Researcher: The target is a bacterial DUF5655 domain-containing protein, or possibly one domain of it, and the binder is a nanobody, numbered sequentially.

Target: MPTASNKMIGDFSGKPASAAMYTAIESYVMSLGAVTKHLTAQVSFSVNRKFLWVWAYEKTADGTLFLNVRLDRSMEDPHFHRVDQVSANRWNHHVVVKTMEAAESGWLRDLIRAGHEFAAQ

Starting nanobody: QVQLVESGGGLVQAGGSLRLSCAASGITSDIFGDAWYRQDPGKQRALVARIYFFGETDYDDSVKGRFTISRDNAKNTVHLQMNSLKPEDTAVYYCNAQDWDDDAEYWGQGTQVTVSS

What is the site like?

Modeller: Its strands present aromatic Trp53, Trp55, Phe66 and His94 along with charged Arg70, and its loops add Thr40, Gln42, Lys50 and Tyr57. The nanobody's Phe53, Phe54 and Trp100 rest on the aromatic patch, while Asp30 and Asp101 pair with the target's Arg70. All structures and outcomes here are computed predictions, not measurements.

Researcher: Does binding get worse or better with D101K, in CDR3?

Modeller: Worse, the prediction says. Asp101 forms a salt bridge with the target's Arg70, whereas the lysine mutant has no reliable placement. Bringing two positive charges together is the likely trouble. The starting sequence remains the working design.

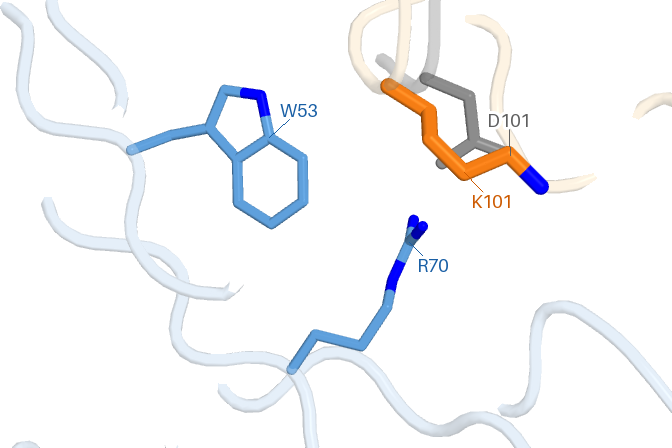
D101K overlaid on the earlier pose near target Trp53 and Arg70, with the old side chain gray, the new one orange and target residues blue. Throughout, dashed lines are the polar contacts of just the one model drawn; the description keeps to bonds found in a majority of the models.

Researcher: Categorise R50S with E56P, both in CDR2: affinity-enhancing, reducing or neutral?

Modeller: Neutral, as predicted. The binder's Arg50 and Glu56 only graze target Ser5 and Tyr57, respectively. The pose shifts, and both replacements brush Asn6. Such marginal contacts probably leave little to lose. Neither mutation is kept.

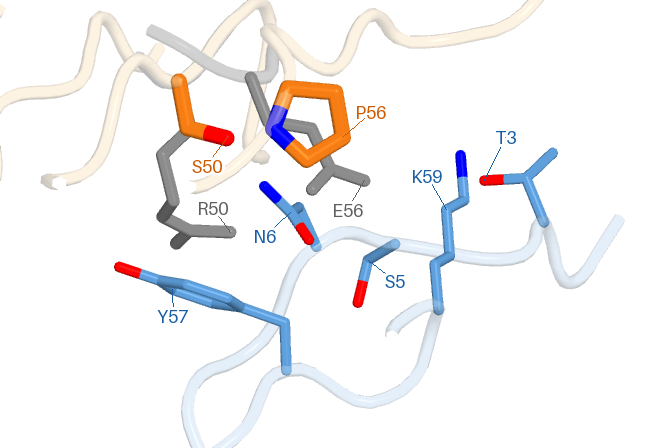
R50S and E56P near target Ser5, Asn6 and Tyr57.

Researcher: True or false: F32L in CDR1 with D58Y in CDR2 would boost affinity.

Modeller: False; predicted affinity goes down. Phe32 lies against the target's Gln42, and Asp58 just reaches Lys59. With both replaced, the docking is uncertain. Losing the flat ring may matter, but either mutation could be responsible, and both are dropped.

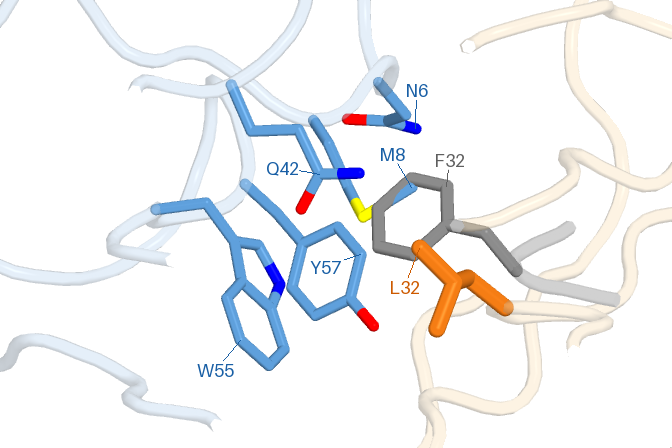
F32L near target Gln42, Trp55 and Tyr57.

Researcher: Predict the effect of F32T alone on complex formation.

Modeller: It is predicted to be disfavoured. Phe32's contact with target Gln42 gives way to a complex that cannot be modelled with confidence. Threonine is short and polar, and probably cannot cover the same surface. Phe32 stays.

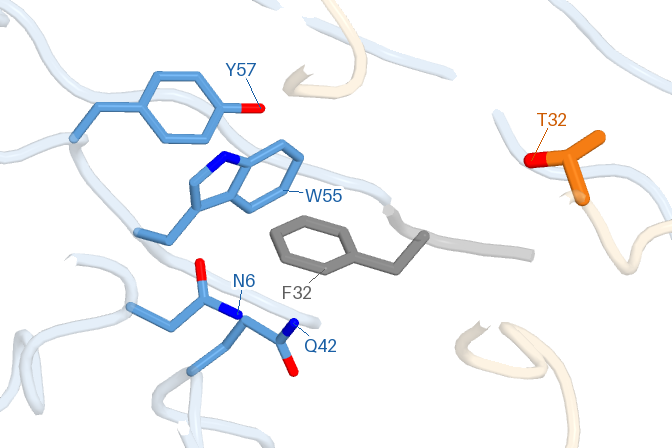
F32T overlaid on the earlier pose, near target Gln42, Trp55 and Tyr57.

Researcher: How does Q98V, in CDR3, affect the bound state?

Modeller: The modelled bound state is destabilised. Gln98 hardly meets the target's Ala41, yet the valine mutant finds no dependable pose. So faint a contact does not explain the loss, and we keep glutamine.

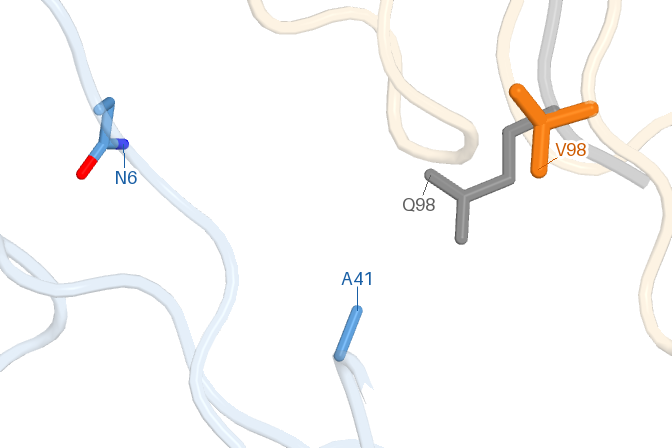
Q98V near target Asn6 and Ala41.

Researcher: Is binding worse or better with D58E in CDR2 plus E105P in CDR3?

Modeller: Neither, going by the prediction. Where Asp58 skims target Lys59, the longer Glu58 lies against Ser5 and hydrogen-bonds to it. Position 105 makes no lasting contact either way. The pose moves and the binder's Asp103 loses its hydrogen bond to Thr40, so gain and loss may cancel. The working design is unchanged.

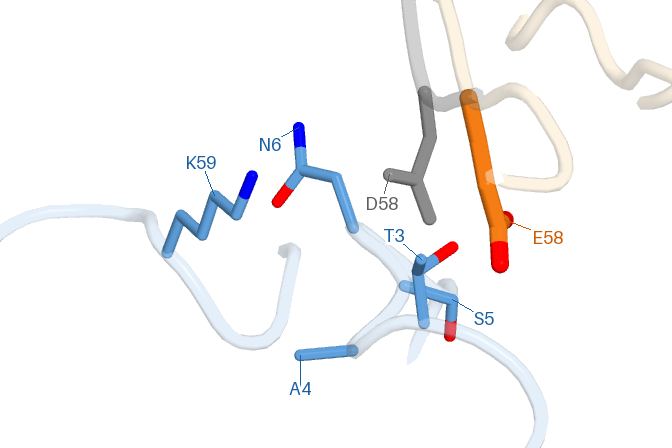
D58E near target Ser5 and Lys59.

Researcher: Which category fits D30N, in CDR1?

Modeller: Strongly affinity-enhancing, by prediction. Asp30's salt bridge with target Arg70 becomes a hydrogen bond, and Asn30 also rests against Val86. The binder's Trp100 gains contact with Gln42, although Asp103 lets go of Thr40 and Lys50. A neutral side chain may sit more comfortably beside hydrophobic Val86, with Asp101 still there to balance Arg70. This mutant becomes the working design.

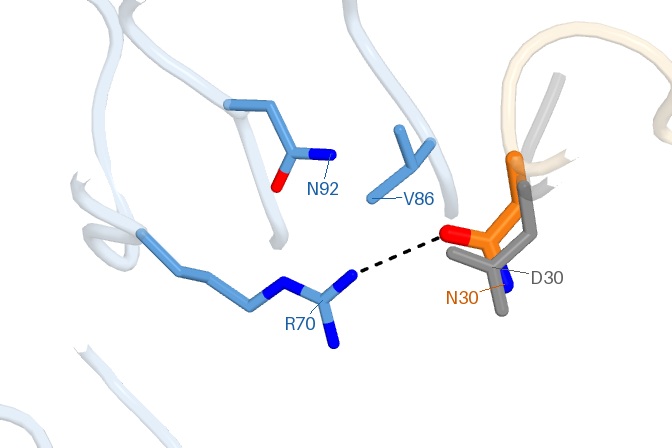
D30N near target Arg70, Val86 and Asn92.

Researcher: True or false: D101L with D102E, in CDR3, would raise affinity.

Modeller: False; it is predicted to fall sharply. In the working design Asp101 pairs with target Arg70, while Asp102 pairs with Lys50 and hydrogen-bonds to Thr40. The mutant has no credible pose. Leucine removes a charge and glutamate moves one outward, and either could spoil the pairing. Both are rejected.

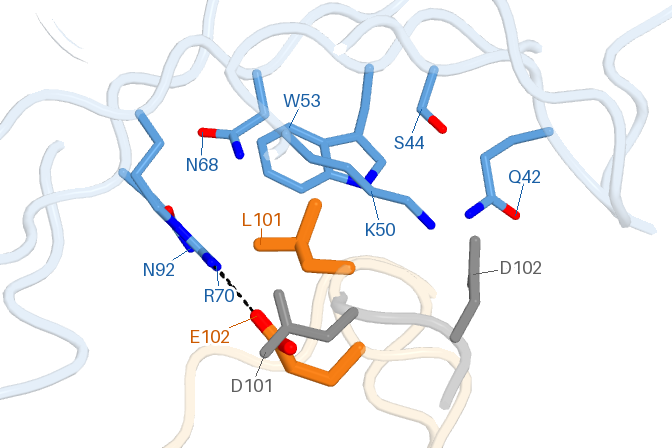
D101L and D102E near target Lys50 and Arg70.

Researcher: What do N30S and D34E together, in CDR1, do to complex formation?

Modeller: They are predicted to leave it about the same. Ser30 gives up Asn30's hydrogen bond to target Arg70 and only brushes Val86, and the binder's Trp100 loses Gln42. Neither acid at 34 keeps hold of the target. Perhaps being small and uncharged matters more at 30 than that particular bond. We stay with Asn30 and Asp34.

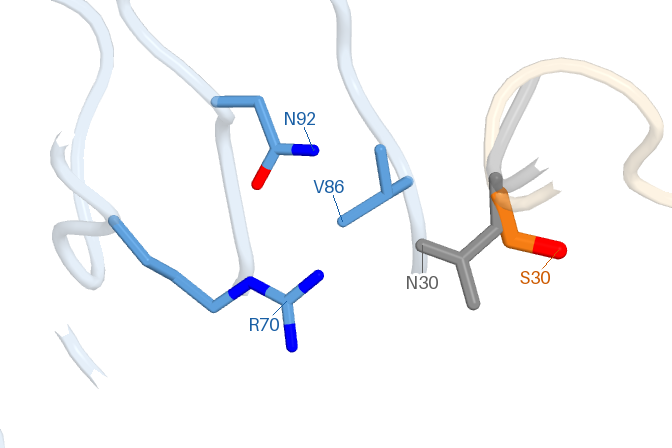
N30S near target Arg70, Val86 and Asn92.

Researcher: Characterise the impact of S29L, in CDR1, on the bound state.

Modeller: It is greatly destabilised in the model. Ser29 hydrogen-bonds to the backbone of target Gln85, while leucine, lacking a hydroxyl, merely grazes Gln85 and Val86. The pose shifts, and the binder's Asp103 regains Thr40 as Trp100 leaves Gln42. A small polar group seems to suit this strand, so Ser29 stays.

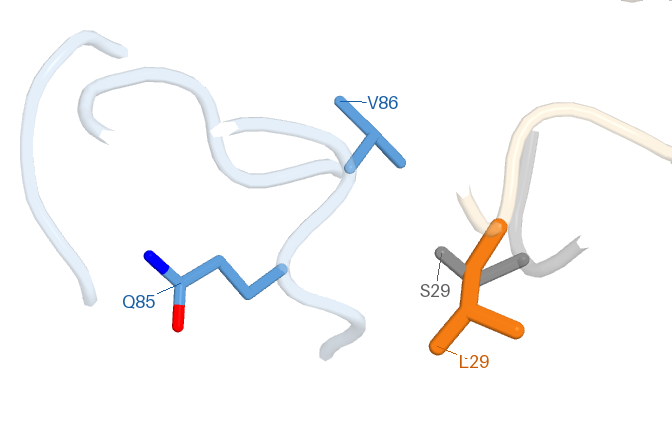
S29L near target Gln85 and Val86.

Researcher: Worse or better with N30K in CDR1 and R50H in CDR2?

Modeller: Much worse, the prediction suggests. Asn30 engages target Arg70 and Val86, and the binder's Arg50 lightly touches Ser5, but the mutant cannot be placed reliably. Lysine could be repelled by Arg70, though the histidine's share is unknown. Neither goes forward.

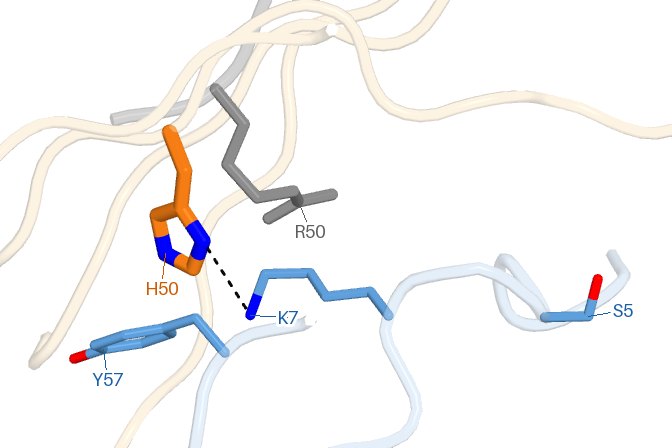
R50H near target Ser5, Lys7 and Tyr57.

Researcher: Categorise D101T with D102V, in CDR3.

Modeller: Strongly affinity-reducing, as modelled. The aspartates form salt bridges with target Arg70 and Lys50, and without them no trustworthy pose emerges. Neither threonine nor valine can balance a positive charge, which probably accounts for it. The aspartates remain.

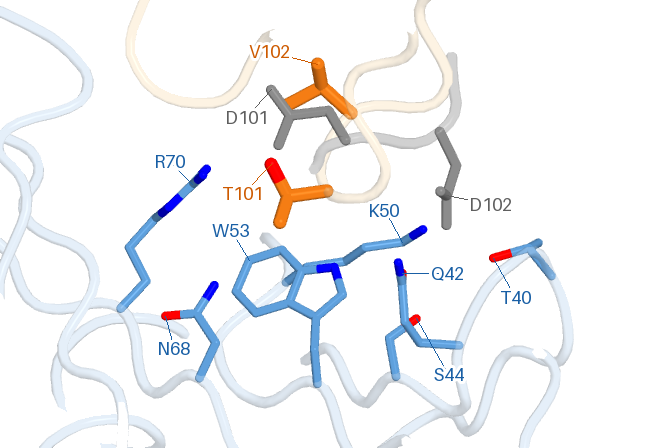
D101T and D102V overlaid on the earlier pose, near target Thr40, Lys50 and Arg70.

Researcher: True or false: I27L, in CDR1, would boost affinity.

Modeller: False; predicted affinity stays level. Isoleucine and leucine each just touch the target's Val86, and so light a contact seems indifferent to where the side chain branches. Ile27 is retained.

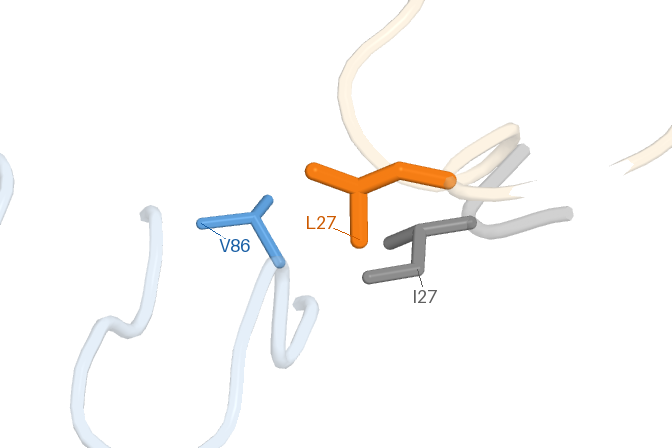
I27L beside target Val86.

Researcher: Predict how S29T in CDR1 with W100F in CDR3 affects complex formation.

Modeller: It is predicted to be favoured. Thr29 keeps the hydrogen bond to target Gln85's backbone and adds contact with Asp84. Phe100 loses Asn68 but still lies against Gln42, Trp53, Trp55 and His94, and keeps its backbone hydrogen bond to Trp53. Elsewhere, the binder's Ile27 settles against Val86, Asn30 bonds to Asn92, and Asp103 bonds to Thr40. The added methyl or the smaller ring may allow a closer fit, but the credit cannot be divided. Both join the working design.

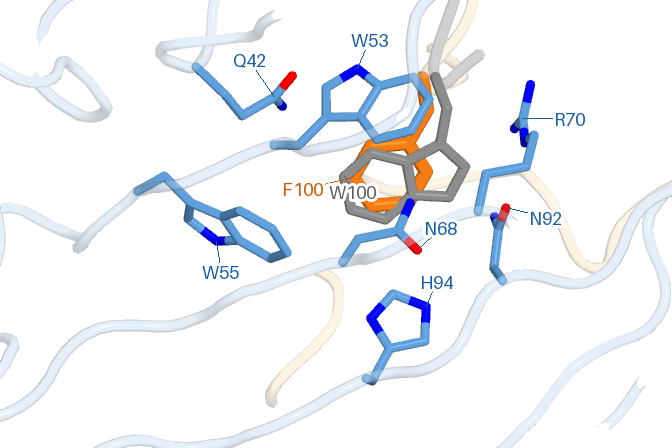
W100F near target Gln42, Trp53, Trp55 and His94.

Researcher: What happens to the bound state with F32W in CDR1 and D58E in CDR2?

Modeller: It is predicted to be greatly stabilised. Phe32 here contacts target Met8, Ala41 and Gln42, and Trp32 keeps Ala41 and Gln42. Neither Asp58 nor Glu58 has a persistent partner. The broader ring may cover that loop better, but the contacts alone do not explain the gain, and neither mutation is isolated. Both are carried forward.

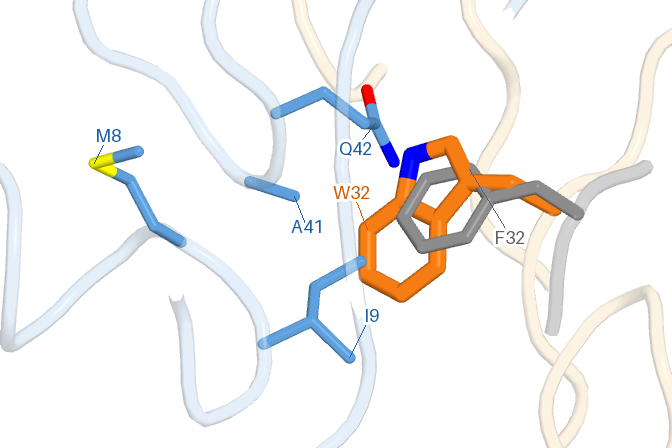
F32W near target Met8, Ala41 and Gln42.

Researcher: Does F100H, in CDR3, make binding worse or better?

Modeller: Far worse, according to the prediction. His100 keeps the backbone bond and contacts with target Trp53 and Trp55, but hydrogen-bonds to Gln42 and His94 where phenylalanine rests against them. The binder's Phe54 gains Val96, and Glu56 loses a hydrogen bond to Lys59's backbone. Since tryptophan and phenylalanine both fit, this patch probably prefers a hydrophobic ring to added polar bonds. Phe100 stays.

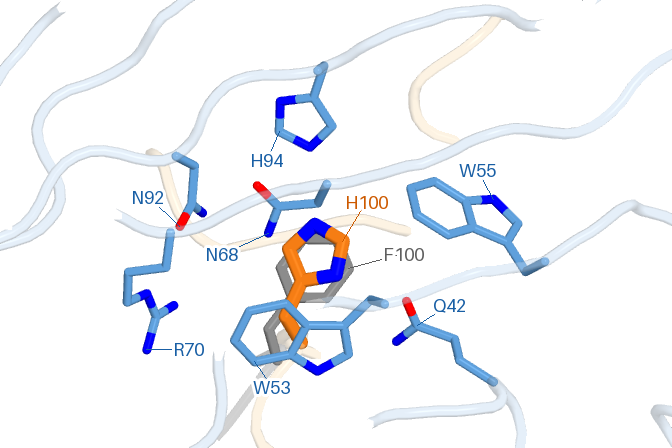
F100H near target Gln42, Trp53, Trp55 and His94.

Researcher: How would you categorise W32M, in CDR1?

Modeller: Strongly affinity-reducing, in the model. Methionine keeps tryptophan's contact with target Gln42 but loses Ala41. The binder's Phe100 also parts from Gln42, and Glu56 from Lys59. A flexible chain apparently cannot replace a broad, rigid ring here, which agrees with the leucine and threonine mutants. Trp32 stays.

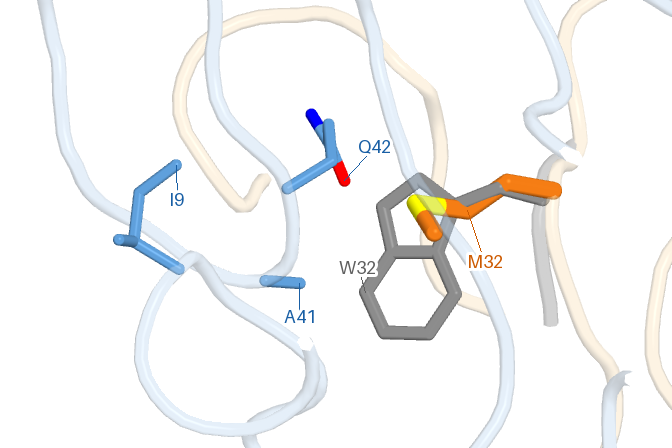
W32M near target Ile9, Ala41 and Gln42.

Researcher: Which design is best overall?

Modeller: The one carrying S29T, D30N, F32W, D58E and W100F. It is predicted to bind far better than the start, with a confidently modelled interface.

Final nanobody: QVQLVESGGGLVQAGGSLRLSCAASGITTNIWGDAWYRQDPGKQRALVARIYFFGETEYDDSVKGRFTISRDNAKNTVHLQMNSLKPEDTAVYYCNAQDFDDDAEYWGQGTQVTVSS

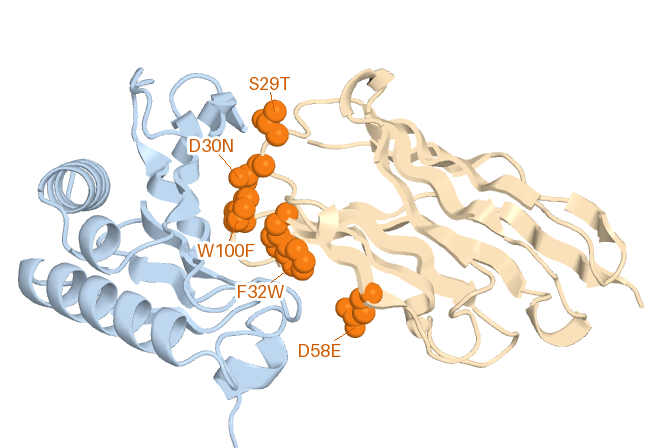
The final complex, with the target pale blue, the binder pale orange and side chains that differ from the start as orange spheres.

Researcher: So what does this target want from a binder?

Modeller: The predictions favour a hydrophobic aromatic ring at binder position 100, against target Trp53, Trp55 and His94, and a broad ring at 32, against Ala41 and Gln42. The binder's Tyr52, Phe53 and Phe54 extend that packing across Tyr57, Arg82 and Phe66, though no mutant tests them.

Around the rings, the predictions favour aspartates at 101 and 102 facing target Arg70 and Lys50, a small hydroxyl side chain at 29 for Gln85's backbone, and a small neutral polar residue at 30 beside Val86.

They argue against removing or reversing the CDR3 negative charges, and against leucine at 29, non-aromatic residues at 32, valine at 98 and histidine at 100. Lysine at 30 is suspect too, although it appears only alongside another mutation.